User: The target is spore coat biosynthesis protein F from Methylocystaceae.

Target sequence: MNVLAIISAATTQDGRETGVLAPLAGAPLLGRLLDRLGHAEKLAGIVVTASDEAEDAPIRDFCAARGTPCQTGARDDLIGRQLAAMAAAGAKGGISLDARNPLIDPALVTQVADLLQMTDGMLDWIGNTLAPAYPRGMEIDGFTAAALTEAEKRCGEPEQRRRSPAFLRENGRIYRPLSLKAPPEVARPDVRLDVESLADLPRIEAIFQSFEGRTDFTLAEILAAANRLAAQ

Starting nanobody: EVQLVESGGGLVQPGRSLTLSCAASGSSISGVLMGWYRQAPGKQRELVAAIYRGSTNYADSVKGRFTISRDNAKNSIYLQMNSLRPEDTALYYCARPPYAFEPKFYWGQGTQVTVSS

The predicted pose of the binder on its target:
């Protein structure tokens, strides 16, 4: 099956600025994330999804200027935007990523894409968000278009549509799951590597700067860098 | 550590059958995601078949001809290959992808299948 990576980007989340276009090591954060995802394998493509709202126009403009596909639609209709993106790309598999996670390991994305292809017709959701295992900021949800289409029929509340693909992992009696575990060397659910608010940017910036322009660094390397920076 | 050992490969004529076996040690494979991959000369390794609990998946090129199965008592999976064609010639690998507290892909050494007159 063709697997599409779908990056959710918004100017604000939960009443806070997300900083997805803020500078991170000399370029917009979303651009740094897209550079890293360029190292992922087994993908048919990468798409950003953002709302039609005026506040998200800068995200849409950034994607256009960069040449990155951008799936637009209603702010609270993430599941609809994900399904539209998959339909436009002819993708039967999708991977949901959050633009606030610029340190996502491309190897983890490749692993989920490979597993989606291997388990076609057997599983509906593959991810690491069912139980804490990886550092915060490594969240990944893989799913089939068929499962997400079926789930959309059941998502009647705006909250359910907005939190996609949470409905799949929360309904394991309906949607067949595979829960990923972190290798021991990176099993650090106590560590935060995400950008929840602008206050997080200096910490994430320091990690990026320690790699001196590299974009292919792994989660293990990130954790080692974070340890060195904490010791200073 | 998980170890996977394939057997049952060989030289066969087109239209004949073979059964491949993969014996696992170091961990139970009961209910675990397992698969068969193959690699022809000059090509990338490709999925052939997968089994997870009671479900199976097949590459389009082998649907209706190949059957994956599991024997929990022998801690083994099998690939029954019927109506073999020259294009099925490859090195066949048993694989255990990540599952539960097993975060690593495990691969066997491979067993050669050659289909020729």
């Amino acid at each position: 099956m063709n697997v599409l990576a779908i990056i959710s980007a918004a100017t604000t989340q939960d009443g806070r600025e997300t900083g997805v276009l803020a500078p991170l090591a000399g370029a917009p954060l979303l651009g740094r994330l897209l550079d890293r995802l360029g190292h992922a394998e087994k993908l048919a493509g990468i798409v950003v999804t953002a709302s039609d709202e005026a506040e998200d126009a800068p995200i849409r403009d950034f994607c256009a200027a960069r040449g990155t596909p951008c799936q637009t639609g209603a702010r609270d209709d993430l599941i609809g935007r994900q399904l539209a993106a998959m339909a436009a790309a002819g993708a039967k598999g999708g991977i949901s990523l959050d633009a606030r996670n610029p340190l996502i390991d491309p190897a983890l994305v490749t692993q989920v894409a490979d597993l989606l292809q291997m388990t076609d017709g057997m599983l509906d959701w593959i991810g690491n968000t069912l139980a804490p295992a990886y550092p915060r900021g490594m969240e990944i949800d893989g799913f089939t278009a068929a499962a997400l289409t079926e789930a959309e029929k059941r998502c009647g509340e705006p909250e359910q549509r907005r939190r996609s693909p949470a409905f799949l992992r929360e309904n394991g009696r309906i949607y067949r799951p595979l829960s990923l575990k972190a290798p021991p060397e990176v099993a650090r659910p106590d560590v935060r590597l995400d950008v929840e608010s602008l206050a997080d940017l200096p910490r994430i910036e320091a990690i990026f700067q320690s790699f001196e322009g590299r974009t292919d660094f792994t989660l293990a390397e990130i954790l080692a860098a974070a340890n060195r920076l904490a010791a200073q | 550590e998980v170890q996977l050992v394939e057997s049952g490969g060989g030289l066969v004529q087109p239209g004949r059958s073979l059964t491949l076996s993969c014996a696992a040690s170091g961990s139970s494979i009961s209910g675990v995601l397992m698969g068969w991959y193959r690699q022809a000369p000059g090509k990338q390794r490709e999925l052939v078949a997968a089994i997870y609990r009671g479900s199976t998946n097949y590459a389009d090129s082998v649907k209706g001809r190949f059957t994956i199965s599991r024997d929990n008592a022998k801690n083994s999976i099998y690939l029954q290959m019927n109506s073999l064609r020259p294009e099925d010639t490859a090195l066949y690998y048993c694989a255990r992808p990540p599952y539960a507290f097993e975060p690593k892909f495990y691969w066997g050494q491979g067993t050669q299948v050659t289909v020729s007159s």

Reply: All structures and binding outcomes here are computed predictions, not measurements.

User: Would the nanobody with S55→M/N57→Y bind more weakly or more strongly than the starting design, our reference?

Reply: Far more weakly, the prediction says. In the binder's CDR2, S55 rests against target M122, while N57 touches target D120 and hydrogen-bonds to the M118 backbone. Two larger side chains may disrupt this fit, but the design has no reliable pose to show how.

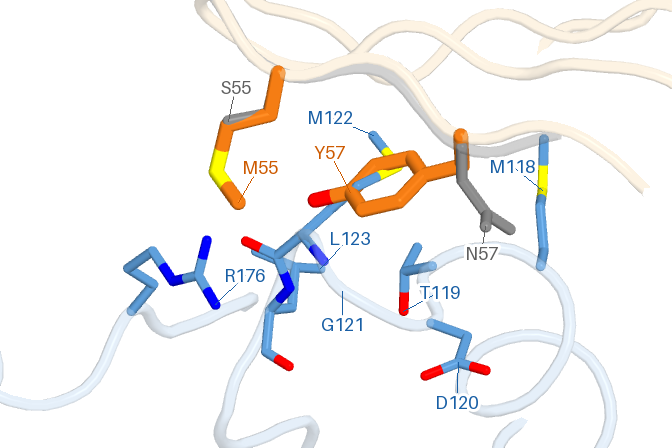
S55→M/N57→Y is overlaid on the reference pose, with old side chains gray, new ones orange and target residues, including M118, D120 and M122, blue. The close-ups each come from a single predicted structure, whose polar contacts are dashed; the discussion ignores those that don't recur across predictions.

User: If F105→R went into the binder, would the complex be more or less stable?

Reply: About equally stable, as modelled. In CDR3, F105 grazes target D114, whereas arginine grazes target P184 in a shifted pose. Gains, including hydrogen bonds to target Q111 and K181, may offset lost packing at M118, D120 and P183. The reference stays.

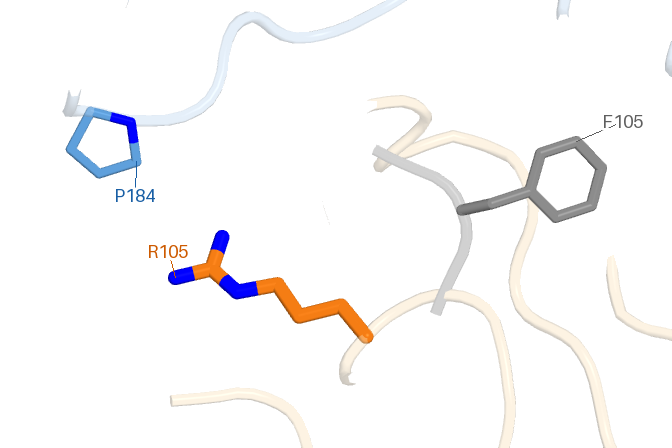
F105→R appears beside target P184, with the old binder overlaid on the new pose.

User: In deciding what to keep, should we expect S55→Y to bind worse than the reference?

Reply: Yes, it is predicted to bind far worse. The small serine fits against target M122, and a tyrosine ring may need more room than is available. That is an inference, since this design cannot be placed with confidence.

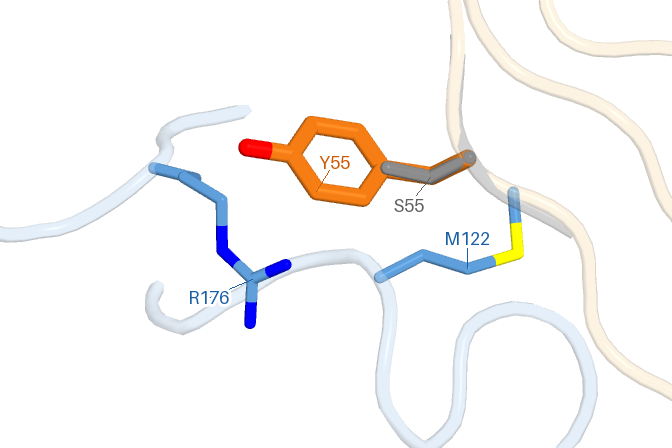
S55→Y is overlaid on the reference pose near target M122 and R176.

User: If we introduce I51→Y/T56→I, should the binder improve?

Reply: No, expect a decline. Both original CDR2 residues only brush target M122, and the new pose is uncertain. Such light contacts do not explain the loss.

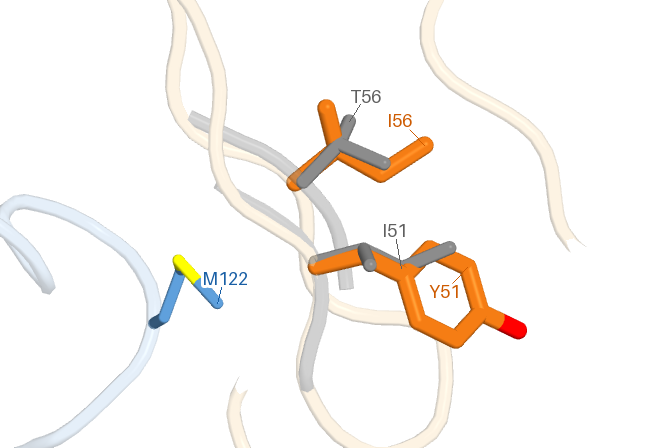
I51→Y/T56→I is overlaid on the reference pose beside target M122.

User: Is L33→Y/G35→D a stronger or weaker binder than the reference?

Reply: Much weaker, by prediction. In CDR1, L33 lies against target M118 and T119, and G35 just reaches M118. No dependable pose emerges. A bulky ring or a negative charge could be unwelcome beside that nonpolar methionine, but their effects cannot be separated.

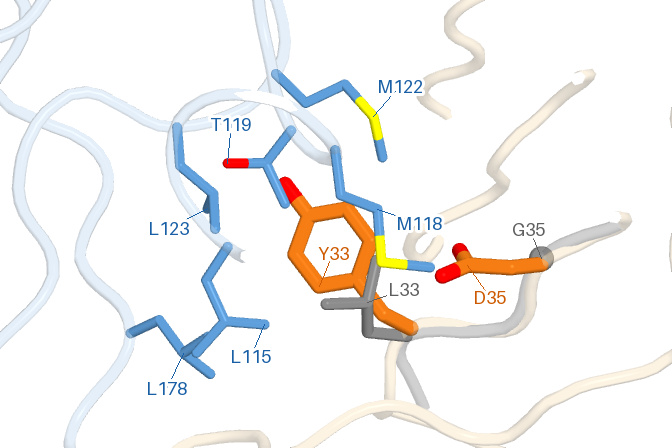
L33→Y/G35→D is overlaid on the reference pose near target L115, M118 and T119.

User: True or false: G35→S/F101→Y would cost the binder some binding.

Reply: True, and the predicted loss is large. Binder G35 skims target M118, and F101 in CDR3 skims target K181. Position 35 may have little room for a side chain, but with two substitutions and no trustworthy pose, the cause remains open.

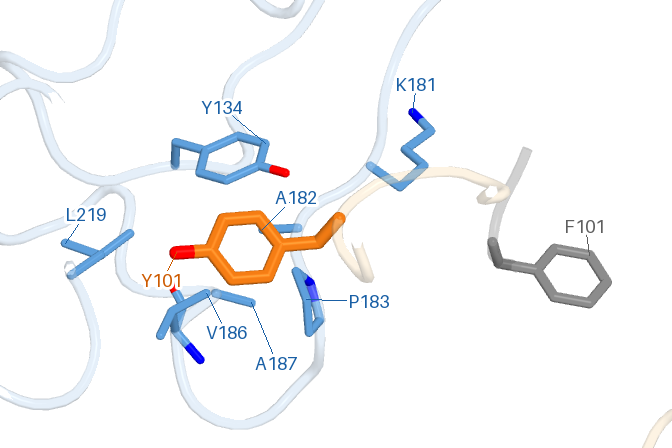
F101→Y is overlaid on the reference pose near target Y134, K181 and P183.

User: Would S55→Y/P103→N bind more weakly or more strongly than the reference?

Reply: Far more weakly, as computed, with no clear pose. In the reference, S55 meets target M122, and P103 in CDR3 lies against target K181 and P183. S55→Y already does comparable harm alone, so this says little about asparagine at 103.

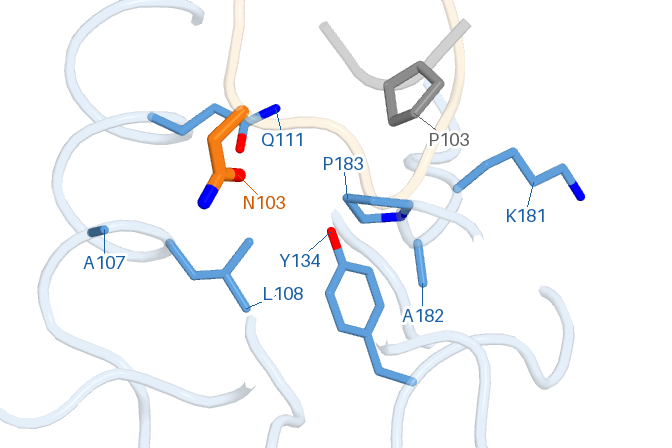
P103→N is overlaid on the reference pose near target Q111, K181 and P183.

User: With A50→V/P103→L, would the complex be more or less stable?

Reply: Less stable, according to the prediction. Binder A50 sits directly against target M118, where a branched valine might crowd it. Leucine also replaces the proline that meets target K181 and P183. The new contacts are uncertain, and either substitution could be responsible.

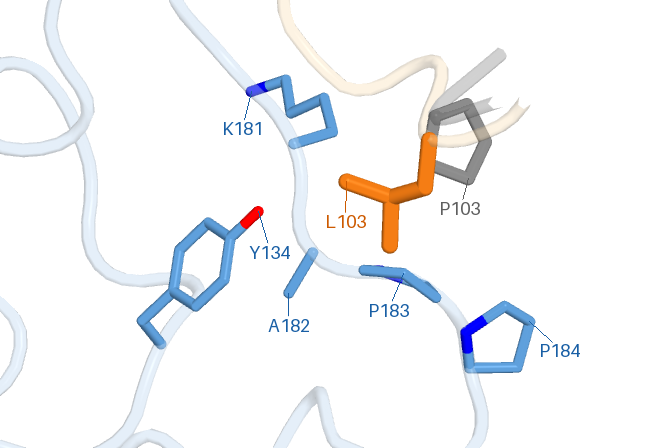
P103→L is overlaid on the reference pose near target K181 through P184.

User: Should the N57→Q design bind worse than the reference?

Reply: Yes, far worse in the prediction. Binder N57 hydrogen-bonds to the backbone of target M118 and leans on D120. Glutamine keeps the amide but adds a carbon, which may put it out of position for that bond. There is no firm pose to confirm this.

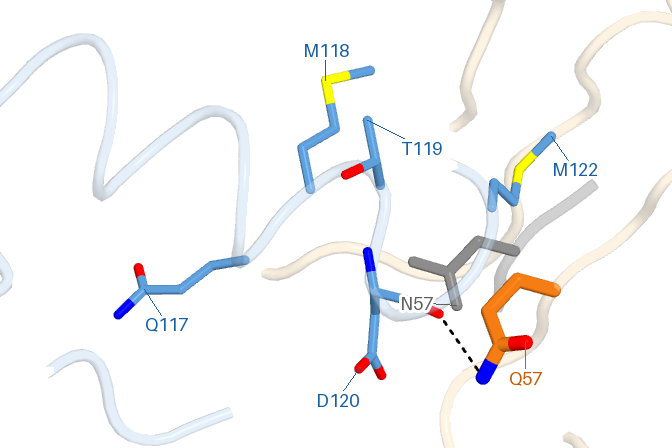
N57→Q is shown with target Q117, M118 and D120.

User: Should we expect an improvement from N57→R?

Reply: No, a decline is predicted. Arginine replaces the short, neutral amide bonded to the target's M118 backbone with a long, charged side chain. In this design it apparently fails to compensate, and the pose is unresolved. The starting design remains the reference.

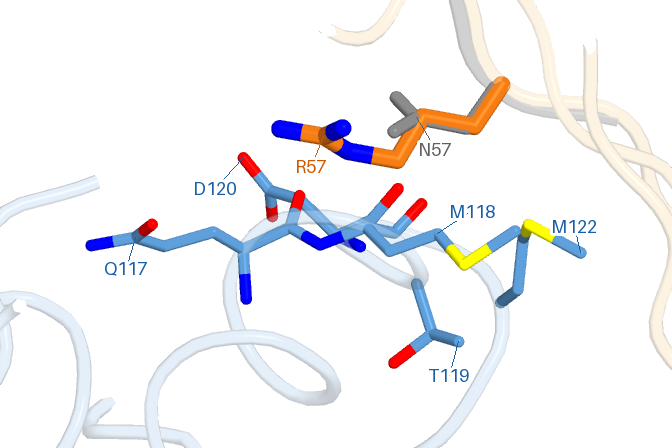
N57→R is overlaid on the reference pose near target Q117, M118 and D120.

User: Is T56→I/N57→K stronger or weaker than the reference?

Reply: Weaker, as modelled, and without a reliable pose. Binder T56 hardly meets target M122, while N57 supplies the hydrogen bond to the target's M118 backbone. Neither substitution is isolated, but a positive charge near target D120 does not appear sufficient to help.

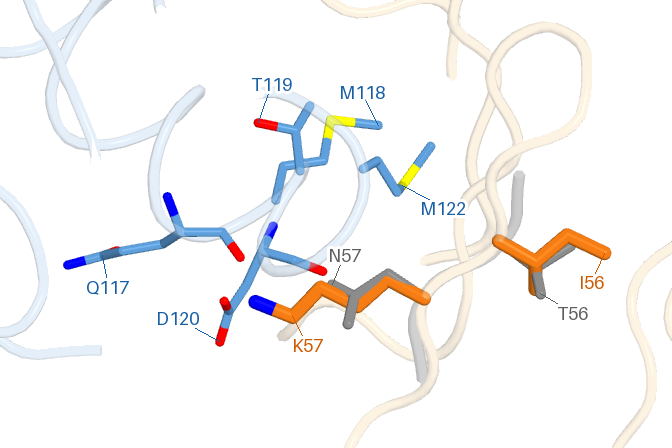
T56→I/N57→K is overlaid on the reference pose near target M118, D120 and M122.

User: True or false: T56→H/Y99→R would lose some binding.

Reply: True, a large loss is expected. Binder T56 is peripheral, but Y99 in CDR3 rests on L178 in a target strand. Charged arginine may suit that leucine less than an aromatic ring does, although the pose is uncertain and histidine could contribute too.

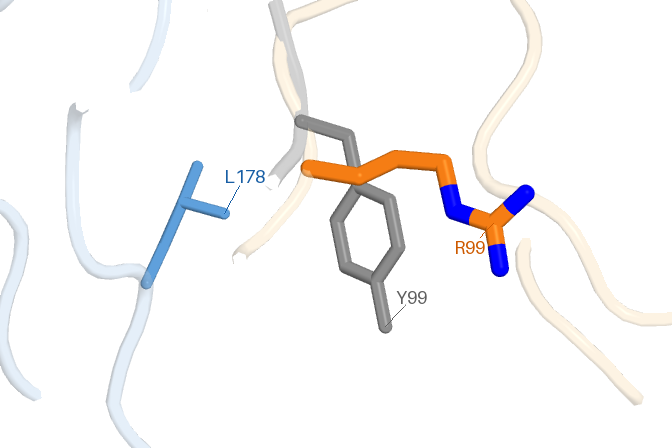
Y99→R is shown beside target L178.

User: Would Y52→R bind more weakly or more strongly than the reference?

Reply: Probably neither; the predictions are roughly equal. In CDR2, Y52 presses against target M122, while arginine only brushes M122 and L123. The ring's packing therefore seems dispensable in this design. The substitution is not carried forward.

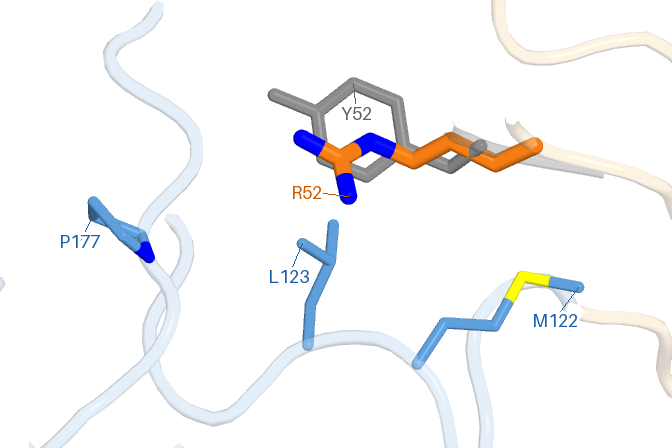
Y52→R is shown with target M122, L123 and P177.

User: If P103→F went into the binder, would the complex be more or less stable?

Reply: More stable, by prediction. Proline touches target K181 and P183, and phenylalanine keeps both while adding A182 and P184. Its broad ring plausibly covers more of this loop's nonpolar alanine and proline surface. This design becomes the reference.

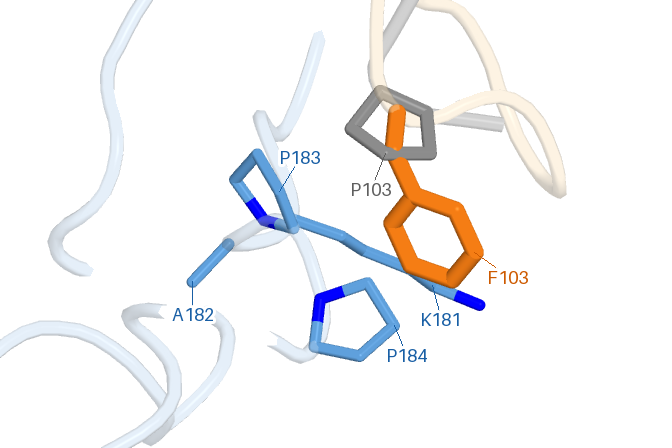
P103→F is shown with target K181, A182, P183 and P184.

User: Should adding E102→P make it bind worse than this reference?

Reply: No, it is predicted to bind far better. Neither glutamate nor proline at this CDR3 position makes steady contact with the target, but other contacts change. Binder P98 gains a backbone hydrogen bond to target Q111, binder Y99 pairs backbone to backbone with target K181, and binder Y52 reaches target L178. Hydrogen bonds from binder R45 to target K42 and from binder N57 to the target's Q117 backbone disappear.

Proline restricts backbone motion, so it may hold CDR3 in a shape that fits the target; removing a negative charge could also matter. The reference now carries E102→P/P103→F.

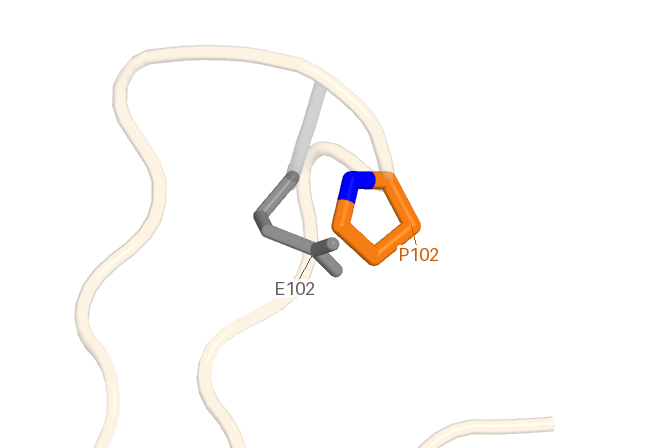
E102→P is shown with the old binder overlaid on the new pose and no target residue close enough to draw.

User: If we introduce Y52→M, should the binder improve?

Reply: No, expect a steep decline. Binder Y52 now contacts target M122, L123 and L178, and methionine keeps only the first two. Binder F103 also loses target P183 and P184, although N57 regains its bond to the target's Q117 backbone. Replacing Y52 with arginine makes little difference in the starting design, so the ring may matter more once it reaches L178. The reference keeps Y52.

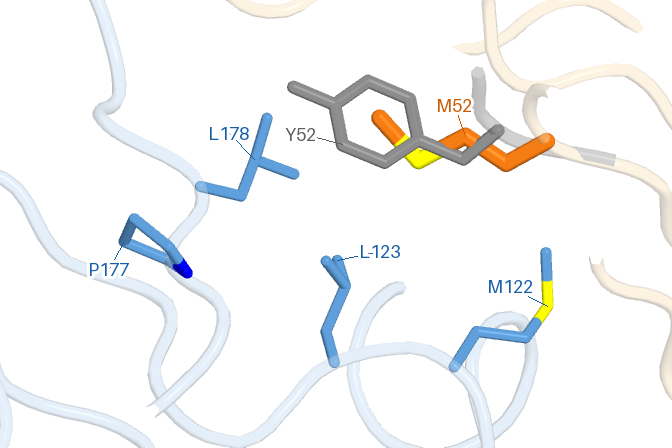
Y52→M is shown with target M122, L123, P177 and L178.

User: Is N57→R/F105→R a stronger or weaker binder than the reference?

Reply: Stronger, as predicted. Where binder N57 hydrogen-bonds only to the backbone of target M118, R57 bonds to the backbones of Q117, M118 and D120, while still lying against D120 and M122. Arginine has several hydrogen-bond donors, which suits a cluster of backbone carbonyls. Binder R105 turns a glancing contact with target D114 into a salt bridge.

In the starting design, N57→R alone is unfavorable and F105→R is neutral. The gain may therefore depend on their pairing, on the altered CDR3 or on both. The pair is kept.

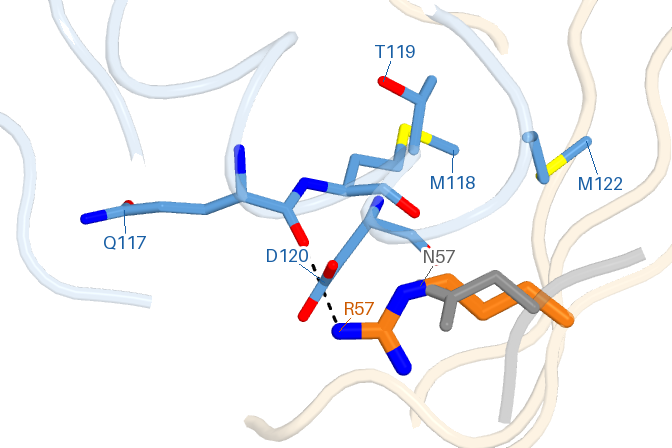
N57→R is shown with target Q117, M118, D120 and M122.

User: Which design is best overall?

Reply: The one carrying N57→R/E102→P/P103→F/F105→R. It is predicted to bind far better than the starting design, and its interface is modelled with confidence.

Final sequence: EVQLVESGGGLVQPGRSLTLSCAASGSSISGVLMGWYRQAPGKQRELVAAIYRGSTRYADSVKGRFTISRDNAKNSIYLQMNSLRPEDTALYYCARPPYAFPFKRYWGQGTQVTVSS

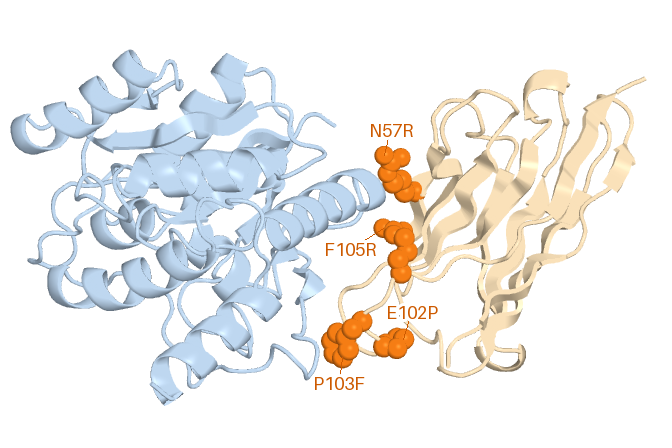
The whole final complex shows the target in pale blue, the binder in pale orange and the substituted side chains as orange spheres.

User: What does this target want from a binder?

Reply: The predictions favor a nonpolar cradle for target M118, formed by binder L33, L47, A50 and P97, with a small S55 beside target M122. They favor aromatic rings at binder 52 and 99 against target L178, and at 103 along the target loop from K181 to P184. Proline at 102 appears to help indirectly, supporting CDR3 backbone bonds to target Q111 and K181. With that CDR3 in place, they favor arginines together at 57 and 105, one for the target backbone around M118 and the other for D114.

They argue against tyrosine at binder 55, methionine at 52 in the improved interface, and glutamine or arginine at 57 as a lone change to the starting design. Added bulk or polarity at 33, 35 and 50, and arginine at 99, also look risky, though that evidence comes only from paired substitutions.